Mutational analysis of a minibinder against a cyanobacterial TolC family protein

The target was a TolC family protein from Cyanophyceae.

Target sequence: MPLLLDRAAIAIADLQVKLAQMQRDRAQLNDTIREKIYLAIFDLDDAKREFQISQEVAKRSSQRMQLIEVEYRLGQGTTNSFLSETSSLDKEKATTYRAWTQLRSRLEKVKLLVLGIDGL

Starting binder sequence: MSDDEREEEFRAEYARRLAEFQERHPNPSWYDKIEFILDFLEDNPDPPMASFEILDELIDALIELAKELQ

Predicted structure:
């Protein structure tokens, strides 16, 4: 009888050690995931701000282009000035599209991260 | 369509889909909210200025999810 009780106590202690190891592994995994979420937040916020800036620049240029178009129709502007402003607006629209593409890339990274958390 | 009309249409669509989401999920998890926002943004690939409010909601939901992980 004492030997059987010793075996049971050893088995319980072994299970308790394994449980403690699993709890530490889970805590370390949660810390890793939390760090990745914070990094994704920083990257997403940066991409959001870049897109916001590019849209504001393009909006101001569109308003300026509207005024130049009116002046050109009234014979008060030059073809070179009109074409120069058109070229500037095209470049700023390309910058907005590039910033949007970066933002979309960050959104896809967030989606992949969140799907990985749900799979756990 | 003017920029202002696009902004209003975008907000109206978000509000409509949000109402449907809330009917299906009366007590949503932060994961449910993040998935909803990501799906909405994916379905609306030409985001107007109003999208920044939705992006801020996404960031807030991600912060709350991170808090749940302790």
């Amino acid at each position: 009888m004492p030997l059987l009780l010793d075996r049971a106590a050893i088995a319980i202690a072994d299970l308790q050690v394994k449980l403690a190891q699993m709890q530490r592994d889970r805590a370390q995994l949660n810390d890793t995931i939390r760090e990745k979420i914070y990094l994704a937040i920083f990257d997403l916020d940066d991409a959001k701000r870049e897109f916001q800036i590019s849209q504001e620049v393009a909006k101001r240029s569109s308003q300026r282009m509207q005024l130049i178009e009116v002046e050109y129709r009234l014979g008060q502007g030059t073809t070179n000035s009109f074409l120069s402003e058109t070229s500037s607006l095209d470049k700023e629209k390309a910058t907005t599209y590039r910033a949007w593409t970066q933002l979309r890339s960050r959104l896809e990274k967030v989606k992949l991260l969140v799907l990985g958390i749900d799979g756990l | 369509m003017s920029d202002d009309e696009r902004e209003e249409e975008f907000r109206a669509e978000y509000a409509r889909r949000l109402a449907e989401f809330q009917e299906r999920h009366p007590n949503p998890s932060w994961y449910d909210k993040i998935e909803f926002i990501l799906d909405f943004l994916e379905d609306n690939p030409d985001p107007p200025m109003a999208s920044f409010e939705i992006l801020d909601e996404l960031i807030d939901a991600l912060i709350e999810l991170a808090k749940e992980l302790q």

All structures and binding effects described here were computed, and only experiments could confirm them.

(1) The first candidate, with aspartate in place of binder Glu7 (helix 1) and tryptophan in place of Ile37 (helix 2), was disfavored by the calculation. Neither original residue had a steady contact. Trp37 reached target Leu107, but the binder shifted, and its Leu38 and Leu41 lost their packing against target Leu107, Val110 and Lys111. The bulky ring may have displaced these leucines. The starting design remained the parent sequence.

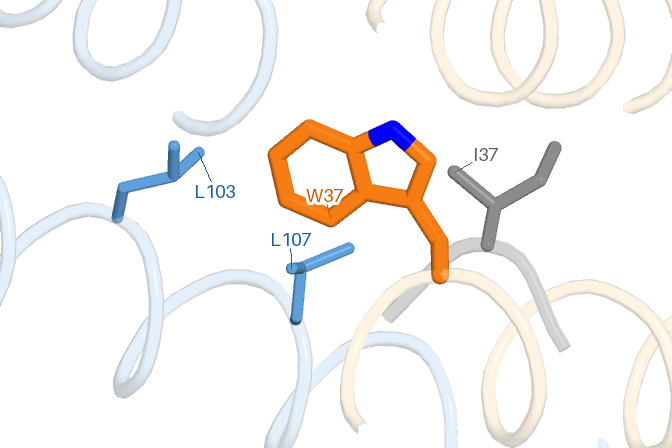
Tryptophan in place of Ile37 near target Leu103 and Leu107, with the old binder laid onto the new pose (old side chain gray, new orange, target residues blue). In every panel, a dashed line is a polar contact in that particular model; the text goes by what most predictions agree on, which may be fewer bonds.

(2) Threonine in place of Ile34 (helix 2), with glutamate in place of Leu69 (helix 3), was predicted to destabilize the complex severely. No reliable binding arrangement emerged. Binder Ile34 had rested on target Val114, and Leu69 on target Asn30 and Ile33, so both mutations put polar groups at largely nonpolar contacts.

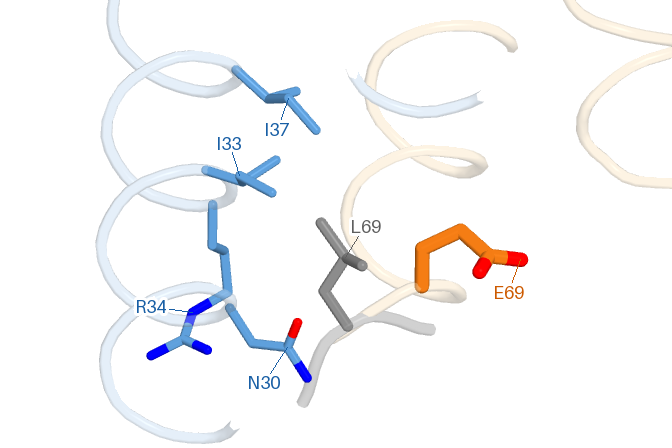
Glutamate in place of Leu69, laid onto the parent's pose, with target Asn30, Ile33, Arg34 and Ile37.

(3) A candidate with tyrosine in place of Leu62 and phenylalanine in place of Ala66, both in helix 3, was far inferior by the score. It could not be placed with confidence. Binder Leu62 had fitted against target Ile41 and Val110, and Ala66 against target Ile37 and Tyr38. Two aromatic rings probably needed more room than this surface offered.

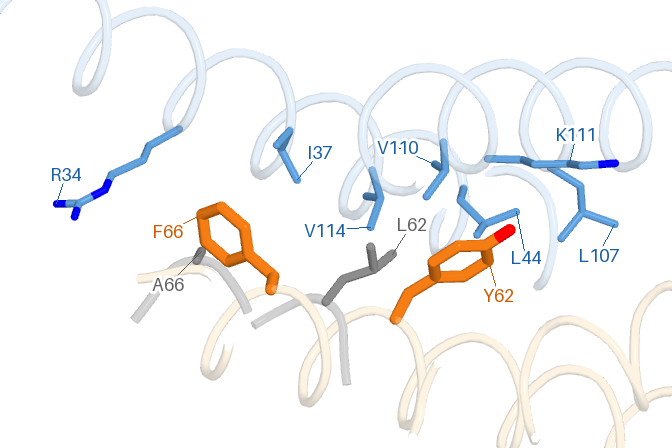
Tyrosine in place of Leu62 and phenylalanine in place of Ala66, with target Ile37, Leu44, Val110 and Val114.

(4) Asparagine in place of Tyr31 (helix 2) and threonine in place of Met49 (helix 3) were together predicted to be very harmful. The binder's position became uncertain. Its Tyr31 had covered target Val114 and hydrogen-bonded to target Asp118, while its Met49 had lain against target Gln55. The shorter replacements may have been unable to reach these partners.

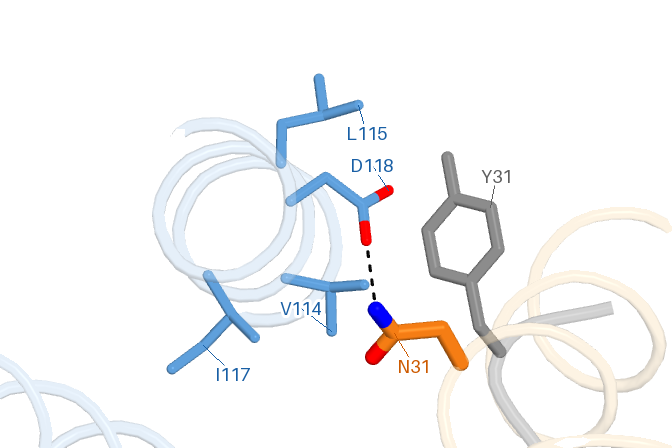
Asparagine in place of Tyr31, with target Val114, Leu115, Ile117 and Asp118.

(5) Methionine in place of Glu42 (helix 2), with tyrosine in place of Phe52 (helix 3), was favored by the calculation. Binder Glu42 had formed a salt bridge with target Lys111. Met42 instead packed against target Leu107 and Glu108 and made a backbone hydrogen bond to target Arg104, while binder Asp39 took over the salt bridge. Tyr52 kept the phenylalanine's contacts with target Phe51 and Gln52, lost that with Lys48, and hydrogen-bonded to Gln55. The added nonpolar contact and the new hydroxyl were both plausible contributors. This candidate became the parent sequence.

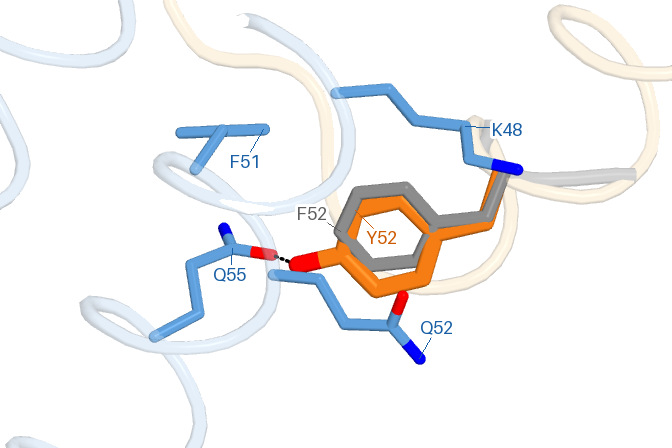
Tyrosine in place of Phe52, with target Lys48, Phe51, Gln52 and Gln55.

(6) The calculation strongly disfavored asparagine in place of Leu38 (helix 2) combined with glutamine in place of Met49. Binder Leu38 had spanned target Leu107, Val110 and Lys111; Asn38 kept only Leu107 and hydrogen-bonded to target Glu108. Gln49 merely grazed target Gln52, whereas methionine had lain along target Gln55, Glu56 and Lys59. The new hydrogen bond apparently did not make up for the lost packing.

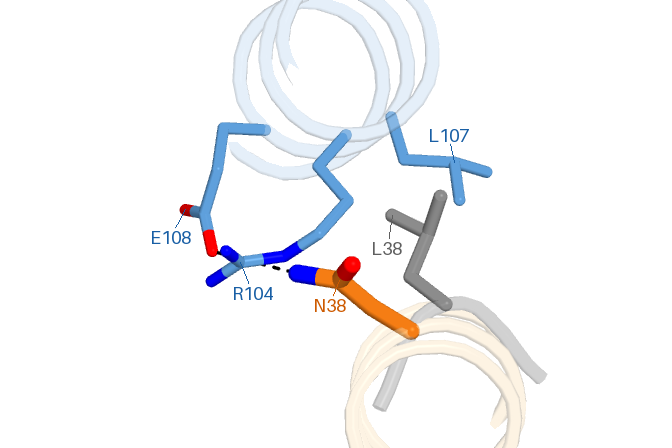
Asparagine in place of Leu38, with the old binder laid onto the new pose, near target Arg104, Leu107 and Glu108.

(7) Tyrosine in place of Pro45, in the loop between helices 2 and 3, and asparagine in place of Tyr52 gave a candidate that was inferior by the score. Tyr45 packed against target Phe51 and Trp100 but lacked the proline's backbone hydrogen bond to Trp100. Asn52 engaged only target Gln52. The binder shifted, and its Leu38, Leu55 and Leu58 each lost a nonpolar contact, suggesting that the loop proline, the ring at position 52, or both had helped to seat it.

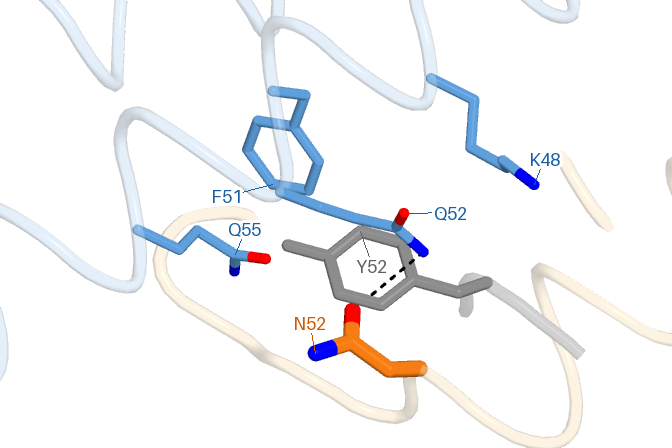
Asparagine in place of Tyr52, with target Lys48, Phe51, Gln52 and Gln55.

(8) Valine in place of Leu38, with glutamate in place of the C-terminal Gln70, was predicted to be harmless but brought no clear gain. Binder Val38 lost target Val110 while keeping Leu107 and Lys111, and Glu70 lay against target Arg34 as glutamine had. A smaller branched, nonpolar residue thus seemed adequate at position 38. The parent sequence was retained.

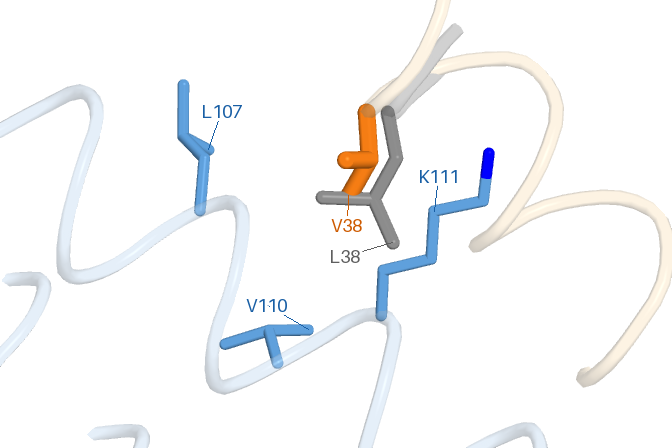
Valine in place of Leu38, with target Leu107, Val110 and Lys111.

(9) With phenylalanine in place of Met42 and proline in place of Leu55 (helix 3), the candidate was strongly disfavored by the calculation. No dependable model of the complex resulted. Binder Leu55 had contacted target Lys48 and Leu103, and proline, which lacks a backbone amide hydrogen, may also have distorted the helix. Whether a rigid ring could replace Met42 against target Leu107 and Glu108 remained unresolved.

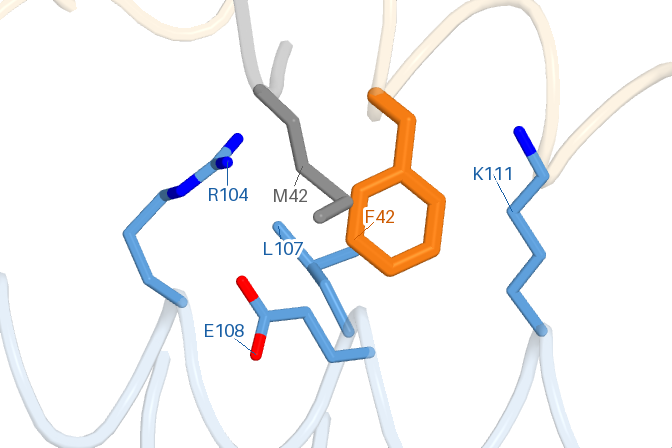
Phenylalanine in place of Met42, with target Arg104, Leu107, Glu108 and Lys111.

(10) Methionine in place of Leu38 and serine in place of Leu69 were predicted to destabilize the complex markedly. Binder Met38 kept the same target partners as valine had, Leu107 and Lys111. Ser69 gave up target Ile33 and only brushed Arg34. Binder Leu65 also lost target Ile37, and binder Tyr31 lost target Ile117 and Asp118. Lost packing at the end of helix 3 was a plausible cause, although the methionine could have contributed.

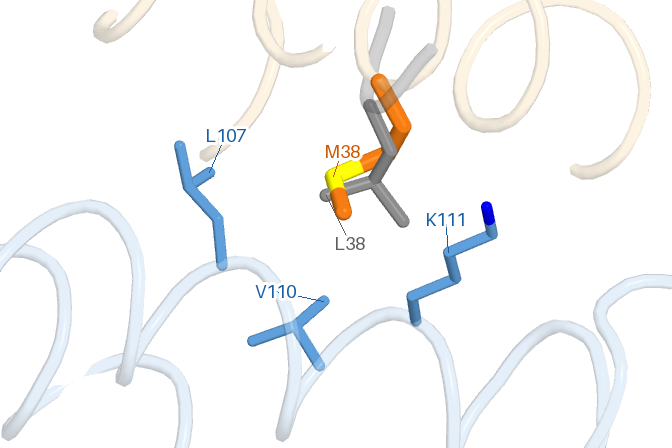
Methionine in place of Leu38, with target Leu107, Val110 and Lys111.

(11) Tryptophan in place of Asn44 (loop), with methionine in place of Leu62, left the score essentially unchanged. Like asparagine, binder Trp44 hardly reached target Trp100 and Arg104. Met62 preserved the contacts with target Ile41 and Val110 and added Ala40, suggesting that a flexible nonpolar chain could stand in for leucine. Neither mutation was carried forward.

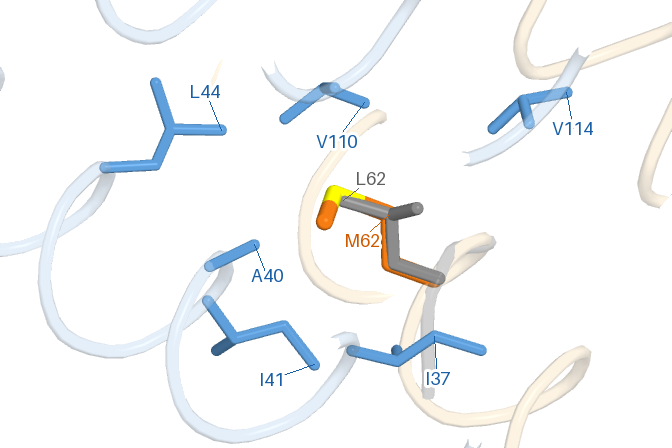
Methionine in place of Leu62, with target Ile37, Ala40, Ile41, Leu44 and Val110.

(12) Glutamate in place of both Leu62 and Leu65 (helix 3) was predicted to be highly harmful. The binder had no well-defined placement. The leucines had covered target Ile37, Ile41 and Val110, where carboxylates would probably be stripped of water without finding a compensating charge.

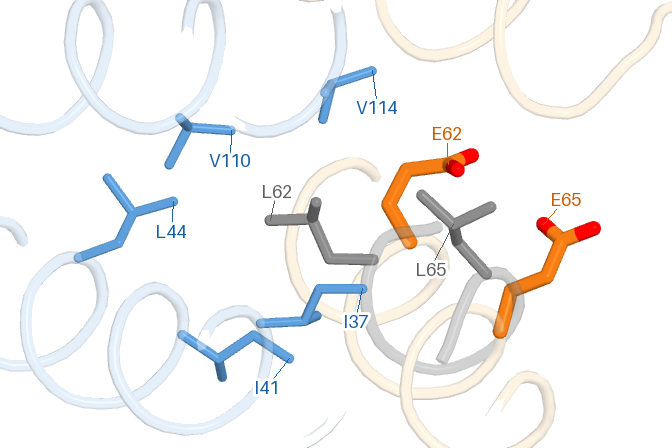
Glutamate in place of Leu62 and Leu65, laid onto the parent's pose, with target Ile37, Ile41 and Val110.

(13) Valine in place of Leu38, this time with leucine in place of Met49, was neither favored nor disfavored by the calculation. Binder Val38 again held target Leu107 and Lys111. Leu49 made only marginal contact with target Gln55, so the methionine's longer reach appeared dispensable. By inference, Asn38 was the likelier liability in candidate 6. The parent sequence stayed the same.

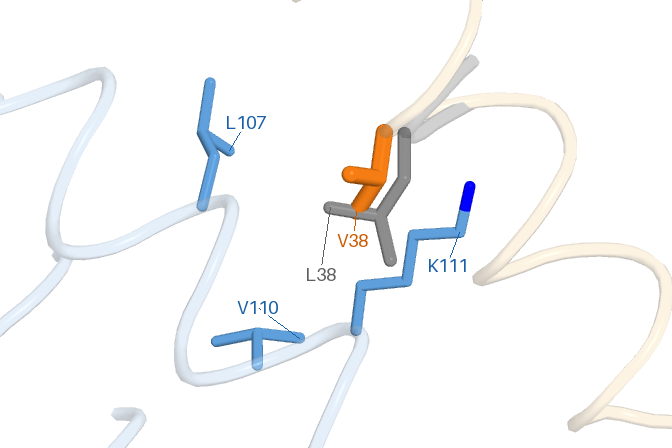
Valine in place of Leu38, with target Leu107, Val110 and Lys111.

(14) Isoleucine in place of Asn44 and leucine in place of Tyr52 made the candidate far inferior by the score. Binder Ile44 gained packing against target Trp100 and a backbone hydrogen bond to Arg104. However, Leu52 made no lasting contact, the binder moved, and its Leu55 left target Lys48 and Leu103. Together with candidate 7, this suggested that position 52 benefited from an aromatic ring and that nonpolar character alone was insufficient.

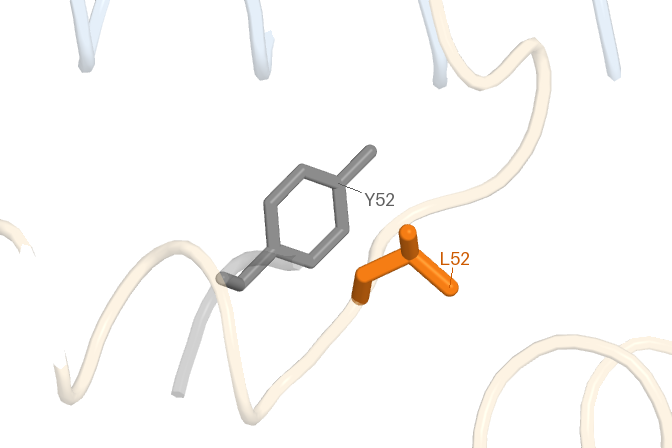
Leucine in place of Tyr52, with the old binder laid onto the new pose and no target residue close enough to be drawn.

(15) Tyrosine in place of Leu55, with proline in place of Leu69, was predicted to destabilize the complex substantially. In a shifted arrangement, binder Tyr55 lost target Lys48 and Leu103 and found no steady partner, while Pro69 left target Ile33 and just skimmed Arg34. Binder Pro47 and Tyr52 also parted from target Phe51. The ring may have been too large for the leucine's site, and proline may have disturbed the helix end.

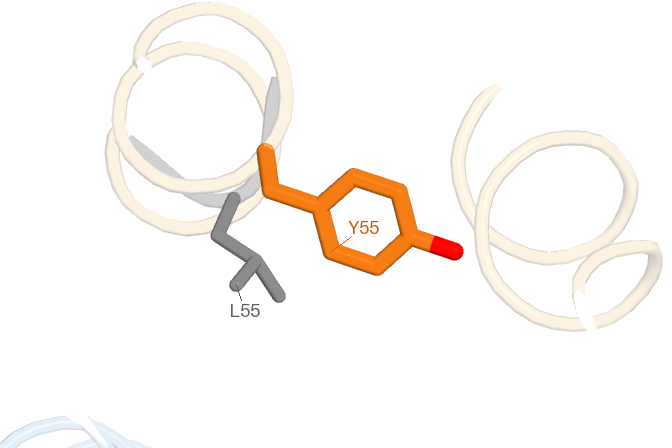
Tyrosine in place of Leu55, with the old binder laid onto the new pose and no target residue near enough to be shown.

(16) The calculation heavily disfavored lysine in place of Leu41 (helix 2) together with phenylalanine in place of Ala66. No credible docking was obtained. Lysine introduced a charge where binder Leu41 had met target Leu107. As in candidate 3, Phe66 may have crowded target Ile37 and Tyr38, although it was not tested alone.

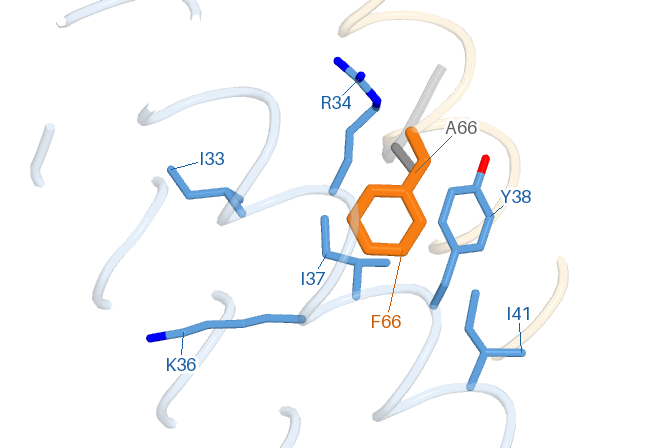
Phenylalanine in place of Ala66, laid onto the parent's pose, with target Ile33, Arg34, Ile37, Tyr38 and Ile41.

(17) Arginine in place of Leu41 and glutamate in place of Asp56 (helix 3) were predicted to be severely harmful. The complex could not be modelled reliably. Glutamate preserved the charge with which binder Asp56 had paired with target Lys48, making it the milder change. Arginine, like the earlier lysine, brought a positive charge against nonpolar target Leu107 and was the more probable cause.

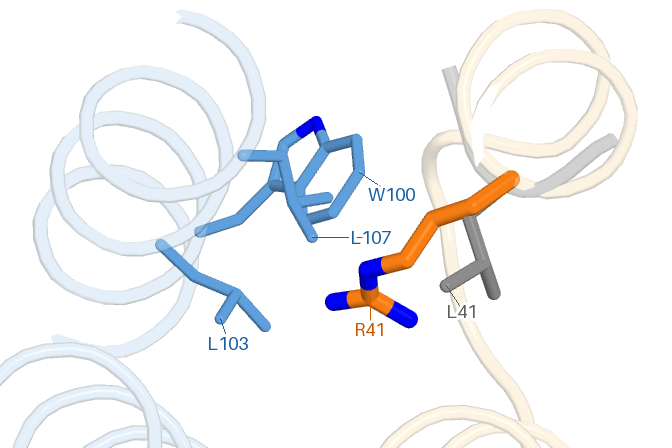
Arginine in place of Leu41, laid onto the parent's pose, with target Trp100, Leu103 and Leu107.

(18) A candidate carrying alanine in place of Pro47 (loop) and glutamine in place of Leu69 was inferior by the score. Binder Pro47 had packed against target Phe51 and Trp100 and made a backbone hydrogen bond to Gln55; alanine kept none of these. Gln69 still reached target Ile33 and added Arg34. The contacts therefore pointed more toward the loss of the proline ring.

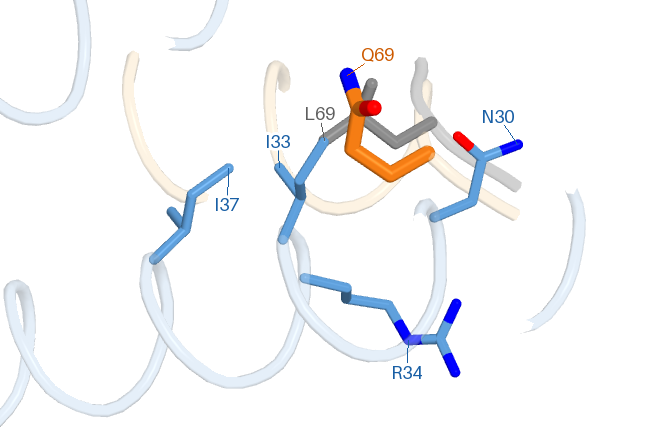
Glutamine in place of Leu69, with target Asn30, Ile33, Arg34 and Ile37.

(19) Aspartate in place of Glu7, with serine in place of Gln70, was favored by the calculation. Binder position 7 still had no steady contact, and Ser70 scarcely met target Arg34, against which glutamine had packed. Binder Tyr52 also lost its contact with target Phe51 and its hydrogen bond to Gln55. The contacts did not explain the improvement. Both mutations were kept, and the result cast further suspicion on Trp37 in candidate 1.

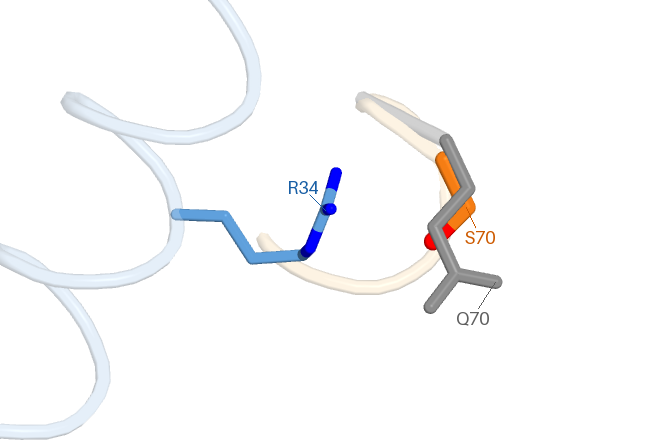
Serine in place of Gln70, with target Arg34.

Candidate 19 was the best design overall. It differed from the start at Asp7, Met42, Tyr52 and Ser70, was far superior to it by the score, and had a confidently predicted interface.

Final binder sequence: MSDDERDEEFRAEYARRLAEFQERHPNPSWYDKIEFILDFLMDNPDPPMASYEILDELIDALIELAKELS

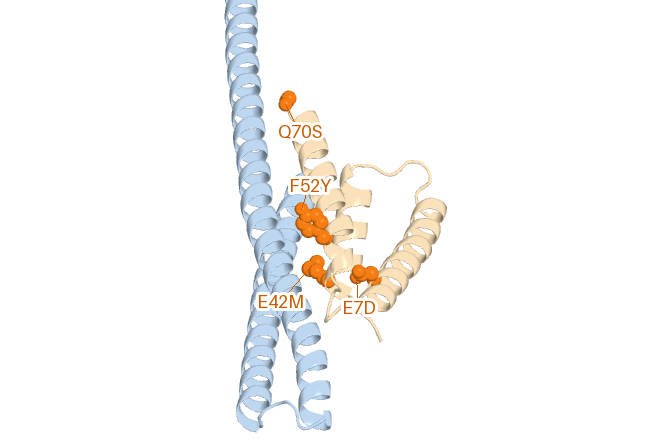
The whole final complex, with the target pale blue, the binder pale orange and the side chains that differ from the start as orange spheres.

The predictions favored a largely nonpolar face formed by binder helices 2 and 3, although paired mutations made every single-position preference an inference. On helix 2, Tyr31 and Ile34 covered target Val114, while Leu38, Leu41 and Met42 surrounded target Leu107. On helix 3, Leu55, Leu58, Ile59, Leu62, Leu65 and Leu69 followed target Leu103, Leu44, Ile41, Ile37 and Ile33. These sites mostly suited medium-sized nonpolar side chains, with valine tolerated at binder position 38, methionine tolerated at 62, and the small alanine preferred at 66.

The calculation also favored keeping the loop prolines 45 and 47 beside target Trp100, and an aromatic residue at binder position 52 near target Gln52. Binder aspartates 39 and 56 supplied salt bridges to target Lys111 and Lys48. The predictions argued against charged or small polar residues on the nonpolar face, large rings at binder positions 37, 55, 62 and 66, and proline within helix 3.